The target was a bacterial CHAT domain-containing protein: MFFNGHGSPEVINGHNNEPLISMDKDEYLLKSKIVYSRTCESARALGVKCVERGTKTFIGYINPFVFFYSKTCVLHPLSDDICKQFLQPTNFIPIKLLKGHTSKEACDYSKFIMRKNFFSMLSSASTVGERAVASFLLGNIMNQVLIGDEKSKF

The starting design was a 92-residue minibinder: SNKMRMVIELARAVASGDEDAILDAIMKMKRYLKKYANDPAKRQDRIDMLRALAREFRKLGLDPKKDFFKNILRVLAQAGNVSPKDLEKIIN

The two are predicted to dock like this:
């Protein structure tokens, strides 16, 4: 399962902020599943509760997930160098799972790419814009967590 | 002290070039600086930590004016709410 959108410690929201998965209500829908939630904070409470109630693995963020894009690239976020550096590593989680890797391998690879991007933003070749946002990428690295079975795979 | 230990750990990790050690040490220092970022009683302590880090870089032959080392100091200054003006003084 891949969720992308808004969230809180207790809720994964969809389009127009409609609740999709709420703590103490909807965890049963995720029983026996591998879940990746690219939403703010949902690993802090909802993800823990989901695994307690039978979700195999919950991958998400314990604090706000942050990314940036330019106005000129709003329709094509992966063509924006800064946006790509923030979002592309998160796309490797479902890709690695679909290729038969474990949840831990998928998370570790995502963090490895984020780390490489972070050090690139510190380098002499980085732009002023990259240097300004490097601390937020470091935050995303620190806040990505895996709850549950690390060896789970598709 | 625990503050000085974090400073020395990060400076030595940077000198070693070990990216895993650098990331671990940056994360420890960022957590501390962010925890006290809005505490006015700790403002001078946060500035003094970054000044100590710049000093440790210089001891190891790492110039804080060069982009990589300056950018490490900038990331930590942002986390600790240390002003660009104070950071400039630390680097120079």
């Amino acid at each position: 399962m891949f969720f992308n959108g808004h969230g809180s410690p207790e809720v994964i929201n969809g389009h127009n902020n409609e609740p999709l998965i709420s703590m103490d209500k909807d965890e049963y829908l995720l029983k026996s599943k591998i879940v990746y939630s690219r939403t703010c904070e949902s690993a802090r409470a909802l993800g823990v509760k989901c695994v307690e109630r039978g979700t195999k693995t919950f991958i998400g963020y314990i604090n706000p997930f942050v990314f940036f894009y330019s106005k000129t690239c709003v329709l094509h976020p992966l063509s924006d160098d800064i946006c790509k550096q923030f979002l592309q590593p998160t796309n490797f989680i479902p890709i690695k799972l679909l290729k038969g890797h474990t949840s831990k391998e998928a998370c570790d690879y995502s963090k490895f790419i984020m780390r490489k991007n972070f050090f690139s933003m510190l380098s002499s070749a980085s732009t002023v814009g990259e240097r300004a946002v490097a601390s937020f990428l470091l935050g995303n690295i620190m806040n990505q967590v895996l709850i549950g079975d690390e060896k789970s795979k598709f | 002290s625990n503050k000085m230990r974090m400073v020395i750990e990060l400076a030595r990790a940077v000198a070693s070039g070990d990216e895993d050690a650098i990331l671990d040490a940056i994360m420890k220092m960022k957590r501390y600086l962010k925890k006290y970022a809005n505490d006015p009683a700790k403002r001078q302590d946060r500035i003094d930590m970054l000044r100590a880090l710049a000093r440790e870089f210089r001891k190891l032959g790492l110039d804080p004016k060069k982009d990589f080392f300056k950018n490490i100091l900038r990331v930590l200054a942002q986390a600790g709410n240390v002003s660009p003006k104070d950071l400039e003084k630390i680097i120079n």

The site was a mostly helical surface, with a hydrophobic patch (Phe118, Phe119, Leu122, Leu138, Met142) accompanied by basic residues (Arg115, Lys116, Arg131) and serines (Ser124, Ser135). The binder met it with helix 2, at positions 19 to 31, and helix 4, from position 67 onward. Every residue numbered above 100 here belongs to the target, and every mutation is in the binder.

All structures and binding effects were computed, and none has been checked by experiment. Each trial was built on and compared with the working design, the best one up to that point.

## Trial 1

Predicted engagement of the target by the E19M, D20E, I26Y variant waned sharply. Binder Glu19 and Asp20 had formed salt bridges with target Lys116 and Arg115, respectively, while Ile26 lay against Phe118. The variant could not be placed reliably, so the lost charge at 19 and the added bulk at 26 were only possible causes.

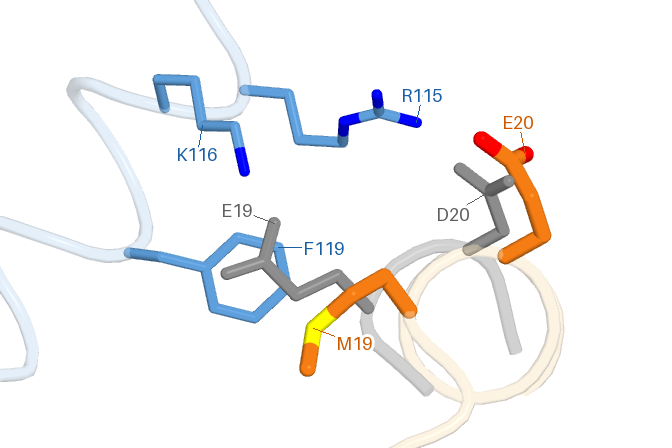
E19M and D20E overlaid on the earlier pose, with old side chains gray, new ones orange, and target Arg115, Lys116 and Phe119 blue. Throughout, dashed lines are the polar contacts of just the one model drawn; the text goes by what most predictions agree on, which may be fewer bonds.

## Trial 2

With E19Q, R31Y and I72F, affinity for the target was expected to fall steeply. Binder Arg31 had rested on Met142, and Ile72 had only grazed Leu122. No dependable complex emerged. Glutamine kept the shape of Glu19 without the charge needed for a salt bridge, though either new aromatic ring could also have been responsible.

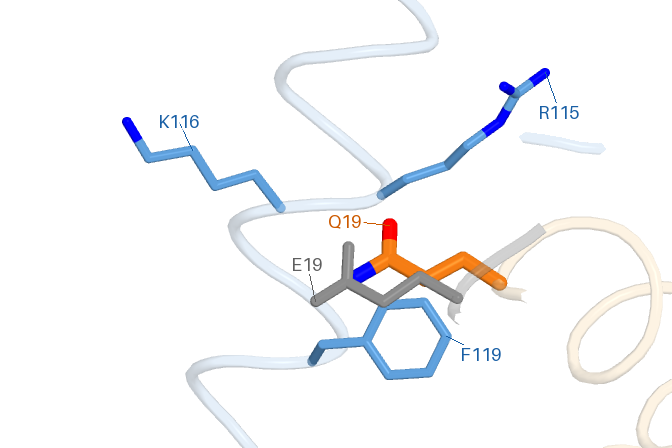
E19Q beside target Arg115, Lys116 and Phe119.

## Trial 3

Per the calculation, K30R with V75I appeared to compromise binding. Binder Lys30 had hydrogen-bonded to the side chain and backbone of Ser135 while lying across Leu138 and Met142. Arginine kept only the nonpolar contacts, and neighboring Arg31 came off Met142. The larger Ile75 reached Phe118 as well as Ser135, evidently without compensating.

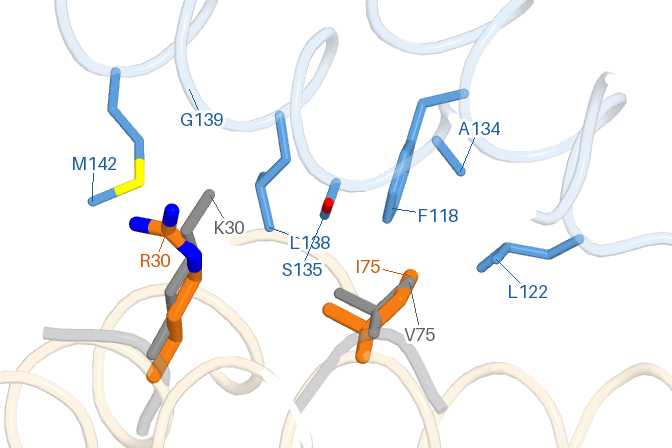
V75I and K30R among target Phe118, Ser135, Leu138 and Met142.

## Trial 4

The I26L, N71A, I72L variant was dropped, being predicted to bind far worse. Binder Asn71 had hydrogen-bonded to the backbone of Leu122, which an alanine side chain cannot do. The leucines preserved hydrophobicity but changed the branching next to Phe118 and Leu122. Without a trustworthy model of the complex, these effects could not be separated.

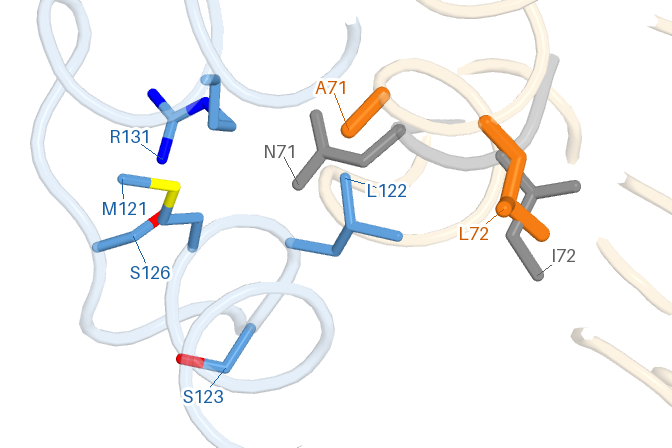
N71A and I72L near target Met121, Leu122 and Arg131.

## Trial 5

Modeled engagement by the L23K, Q78F variant weakened greatly. Binder Leu23 had nestled against Arg115, Phe118 and Phe119, whereas Gln78 had only brushed Ala132 and Ser135. No clear binding arrangement was found. Lysine was plausibly a poor match for a spot lined by aromatic rings and another positive charge.

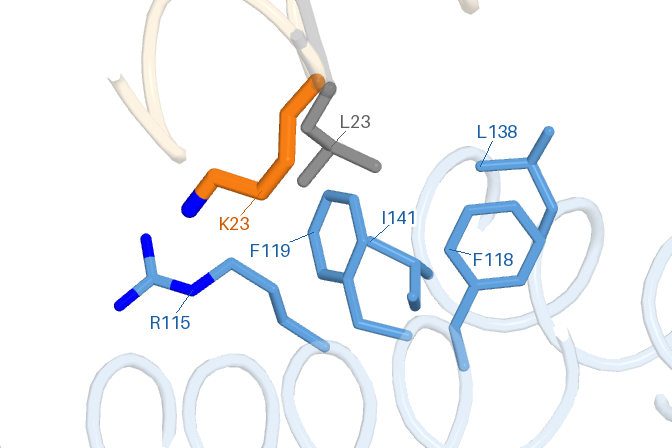
L23K superimposed on the earlier pose, with target Arg115, Phe118 and Phe119.

## Trial 6

Given L23F, F68Y and V75N, a large decrease in affinity was predicted. The mutations enlarged binder Leu23, added a hydroxyl to Phe68 where it met Phe119 and Leu122, and made Val75 polar beside Ser135. The variant's position on the target was too uncertain to show which change mattered.

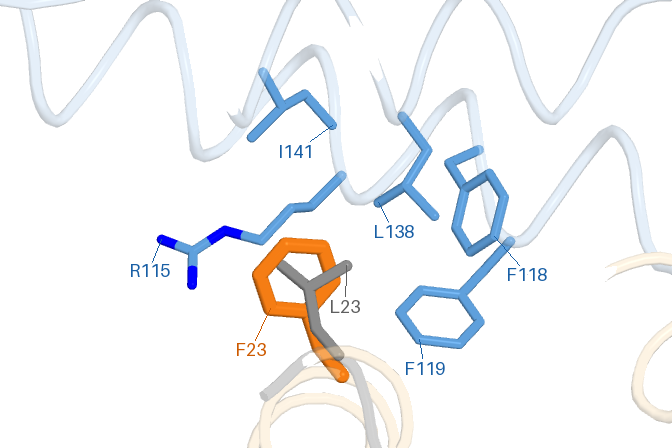
L23F with target Arg115, Phe118, Phe119, Leu138 and Ile141.

## Trial 7

According to the model, D67E with F68I appeared to weaken binding. Binder Glu67 preserved the salt bridge to Arg131 and the contact with Ser124. Ile68, however, lost Phe119 and scarcely reached Leu122, both of which the phenylalanine had covered. The missing ring seemed the likelier cause.

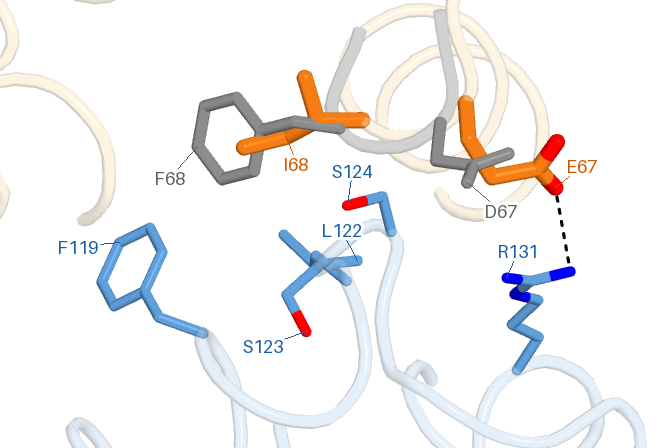
D67E and F68I facing target Phe119, Leu122, Ser124 and Arg131.

## Trial 8

The I26T, K30R, R74K variant was set aside, with weaker computed binding. Binder Thr26, smaller and more polar than isoleucine, left Phe118 and only skimmed Leu138. Arg30 kept the Ser135 hydrogen bonds this time but lost Met142. Lys74 put a positive charge close to Arg131, and Asp67 lost its salt bridge to that residue. Both packing and electrostatics may have suffered.

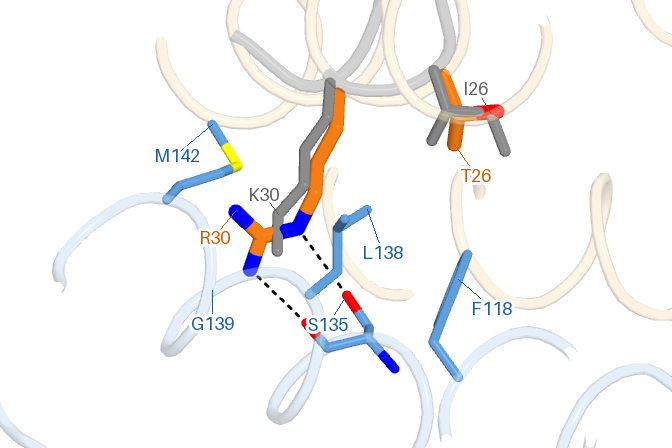
K30R and I26T alongside target Phe118, Ser135, Leu138 and Met142.

## Trial 9

Engagement by the L23K, N71D variant waned in the prediction, and the binder sat differently on the target. Binder residue 23 moved from Arg115, Phe118 and Phe119 to Leu122 and Ser135. Residue 71 gave up its hydrogen bond to Leu122, instead pairing with Arg115 and touching Phe119. The rearrangement suggested that the original pose accommodated the new charges poorly.

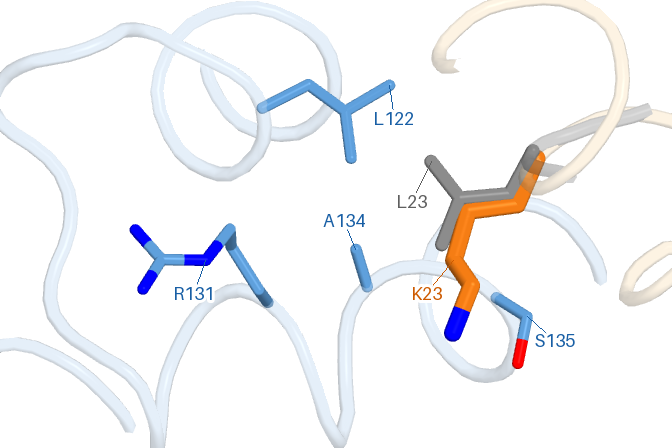
L23K with the old binder overlaid on the new pose, near target Leu122, Arg131, Ala134 and Ser135.

## Trial 10

With D20E, I26M and V75I, affinity was expected to stay about the same. Binder Glu20 still paired with Arg115, Met26 still met Phe118, and Ile75 reached Phe118 too. Leu23 gained Leu138 and Ile141, but Lys30 and Arg31 left Met142, and the bridge from Asp67 to Arg131 broke. Gains and losses apparently canceled, and the starting design remained the working design.

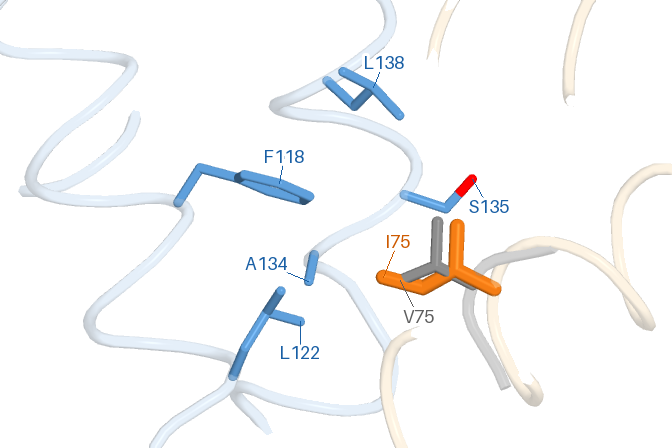
V75I amid target Phe118, Leu122, Ala134, Ser135 and Leu138.

## Trial 11

Per the prediction, E19V with D67Y appeared to compromise binding severely. Binder Glu19 and Asp67 had linked helices 2 and 4 to target Lys116 and Arg131. Both charges were removed, but no credible complex was obtained, so charge loss could not be distinguished from a poor fit of the replacements.

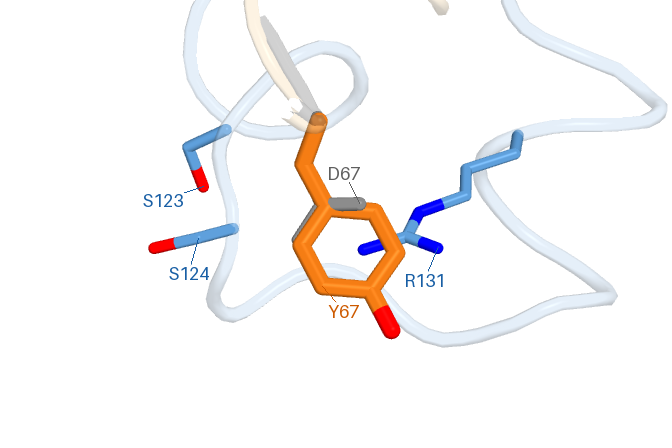
D67Y laid over the earlier pose, next to target Ser123, Ser124 and Arg131.

## Trial 12

The E19R, D20H variant was discarded, as it was modeled to bind much worse. The binder's acidic pair had complemented Lys116 and Arg115. Arginine reversed one charge and histidine largely neutralized the other, making repulsion a reasonable inference, although there was no reliable structure to confirm it.

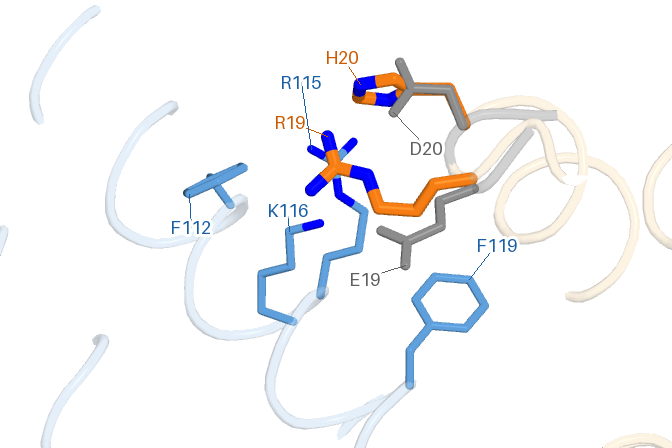
E19R and D20H mapped onto the earlier pose, with target Phe112, Arg115, Lys116 and Phe119.

## Trial 13

Predicted engagement by the K30F, D67P variant intensified greatly, and it became the working design. Binder Phe30 gave up the lysine's hydrogen bonds and lay against Ser135, Leu138 and Met142. Pro67 stayed on Ser124 without the salt bridge to Arg131. Elsewhere, Ile26 shifted from Phe118 to Leu138, Val75 gained Ala134, and Gln78 hydrogen-bonded to Ser135.

An aromatic ring probably suited this largely nonpolar surface better than a charged amine, and proline may have stiffened the backbone at its end of helix 4. Neither mutation was tested alone, so the credit could not be divided.

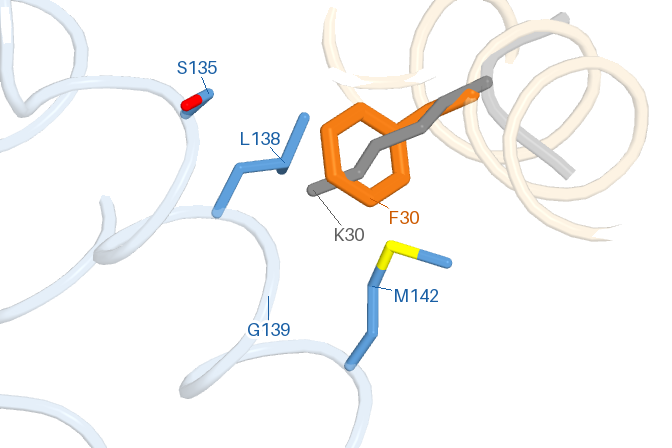
K30F against target Ser135, Leu138, Gly139 and Met142.

## Trial 14

With N71A and R74A added, affinity was expected to decrease. Binder Ala71 still touched Leu122 but lost the hydrogen bond to its backbone and the contact with Arg131. Arg74 had been only marginally in touch with Arg131, and Ala74 made no lasting contact. The asparagine therefore looked like the greater loss, and neither mutation was kept.

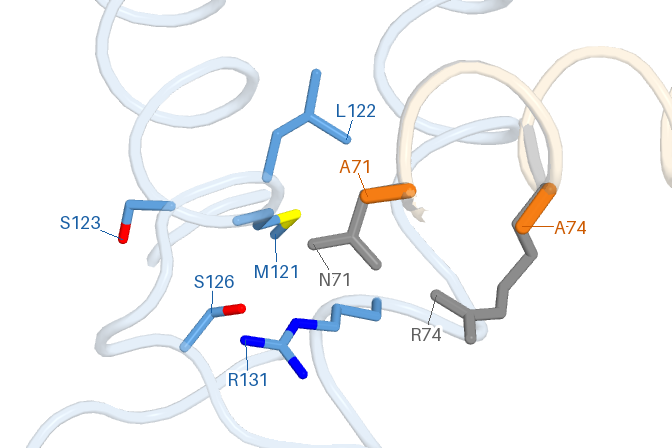
N71A and R74A by target Leu122, Ser123, Ser126 and Arg131.

## Trial 15

Per the calculation, L23F, M27K and Q78N together appeared to boost binding, and all were carried forward. Binder Phe23 retained Arg115 and Phe119 and traded Phe118 for Leu138 and Ile141. Lys27 leaned on Met142 as methionine had, while the shorter Asn78 lost the hydrogen bonds to Ser135 and the Ala132 backbone. Glu19 gained a salt bridge to Arg115, and Ile26 left Leu138. The wider reach of Phe23 was a plausible explanation, though no variant isolated it.

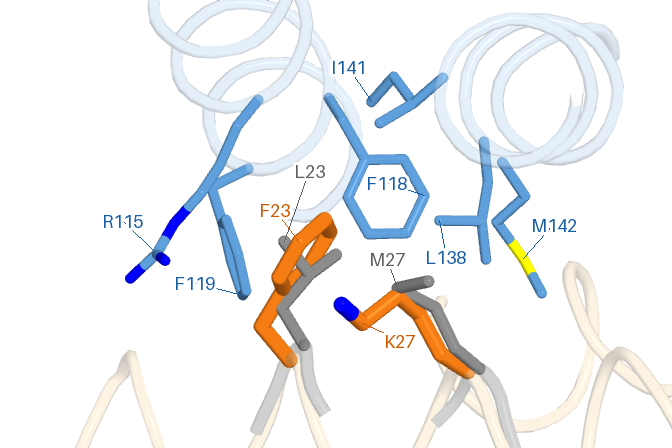
L23F and M27K across target Arg115, Phe119, Leu138, Ile141 and Met142.

## Trial 16

The K27Q, F68Y variant brought no clear gain or loss in predicted binding and was not adopted. Binder Gln27 met Met142 just as lysine and methionine had, suggesting a tolerant position. Tyr68 stayed on Leu122 but no longer rested on Phe119.

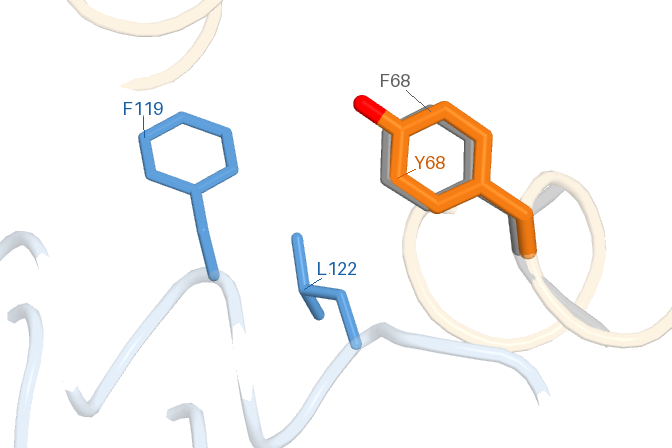
F68Y next to target Phe119 and Leu122.

## Trial 17

Computed engagement by the F23M, P67F, R74M variant waned. Binder Met23 regained Phe118 but lost Leu138. Phe67 spread from Ser124 to Ser123 and Arg131, and Met74 withdrew from the target, ending both a contact and a like-charge approach to Arg131. Ile26 picked up Leu138, while Glu19 packed less closely with Arg115 and Val75 left Ala134. These mixed changes did not clearly explain the decline.

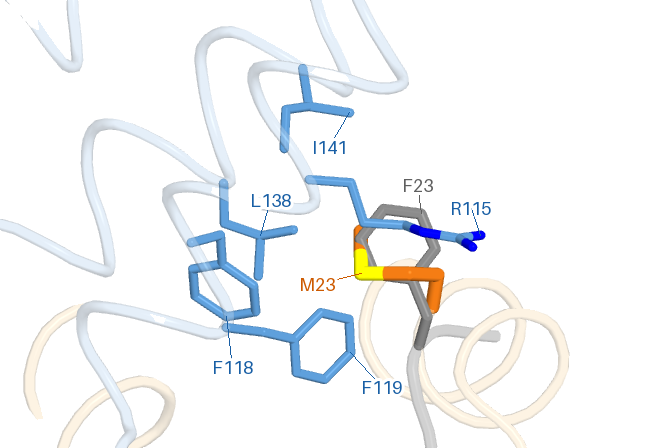
F23M among target Arg115, Phe118, Phe119, Leu138 and Ile141.

## Trial 18

Given E19I, F23Q and N78W, affinity was predicted to drop sharply. The mutations removed the binder charge at 19 that paired with Arg115, replaced the well-packed Phe23 with a polar amide, and put a bulky ring where Asn78 had hardly reached Ala132 and Ser135. Any of them could have contributed, as the model settled on no convincing placement.

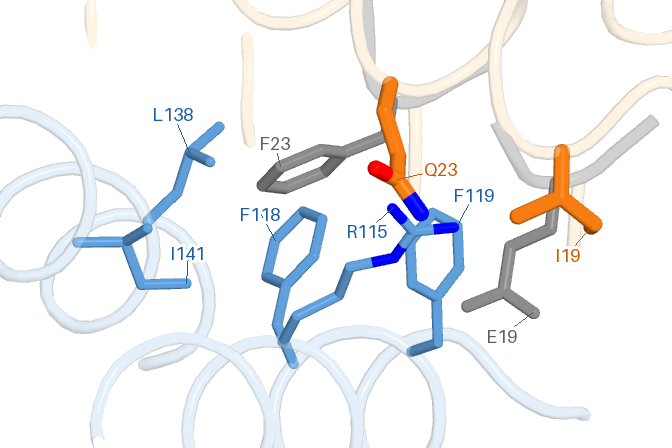
F23Q and E19I overlaid on the earlier pose, with target Arg115, Phe119, Leu138 and Ile141.

## Final design

The best design came from trial 15 and carried L23F, M27K, K30F, D67P and Q78N. It was predicted to bind far better than the starting design, and its interface was modeled with confidence.

Final sequence: SNKMRMVIELARAVASGDEDAIFDAIKKMFRYLKKYANDPAKRQDRIDMLRALAREFRKLGLDPKKPFFKNILRVLANAGNVSPKDLEKIIN

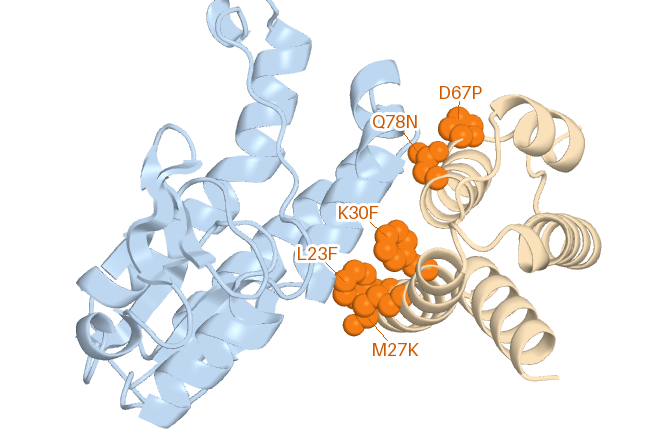
The whole final complex, with the target pale blue, the binder pale orange, and the side chains that differ from the start as orange spheres.

## What the predictions favored

The predictions favored broad hydrophobic coverage from binder helix 2. Phe23 spanned target Arg115, Phe119, Leu138 and Ile141, and Phe30 covered Ser135, Leu138, Gly139 and Met142, with Ile22 and Ile26 on Phe119 and Phe118. Both phenylalanines arrived with other mutations, so their individual value remained an inference. Acids were preferred at binder positions 19 and 20, opposite Arg115. Every variant lacking Glu19 fared far worse, though each had other changes too.

On helix 4, the favored set was proline at 67 beside Ser124, an aromatic ring at 68 on Leu122, asparagine at 71 to bond with the Leu122 backbone, and a compact hydrophobic residue at 75. Because L23F and F68Y were each tolerated in later backgrounds, V75N became the main suspect in trial 6. The salt bridge to Arg131 and the hydrogen bonds to Ser135 were dispensable, and position 27 on helix 2 accepted several long side chains.

The predictions argued against lysine or glutamine at binder position 23, arginine at 30, polar residues at 26 or 75, and removal of the ring at 68, the amide at 71 or the negative charge facing the target's Arg115 and Lys116.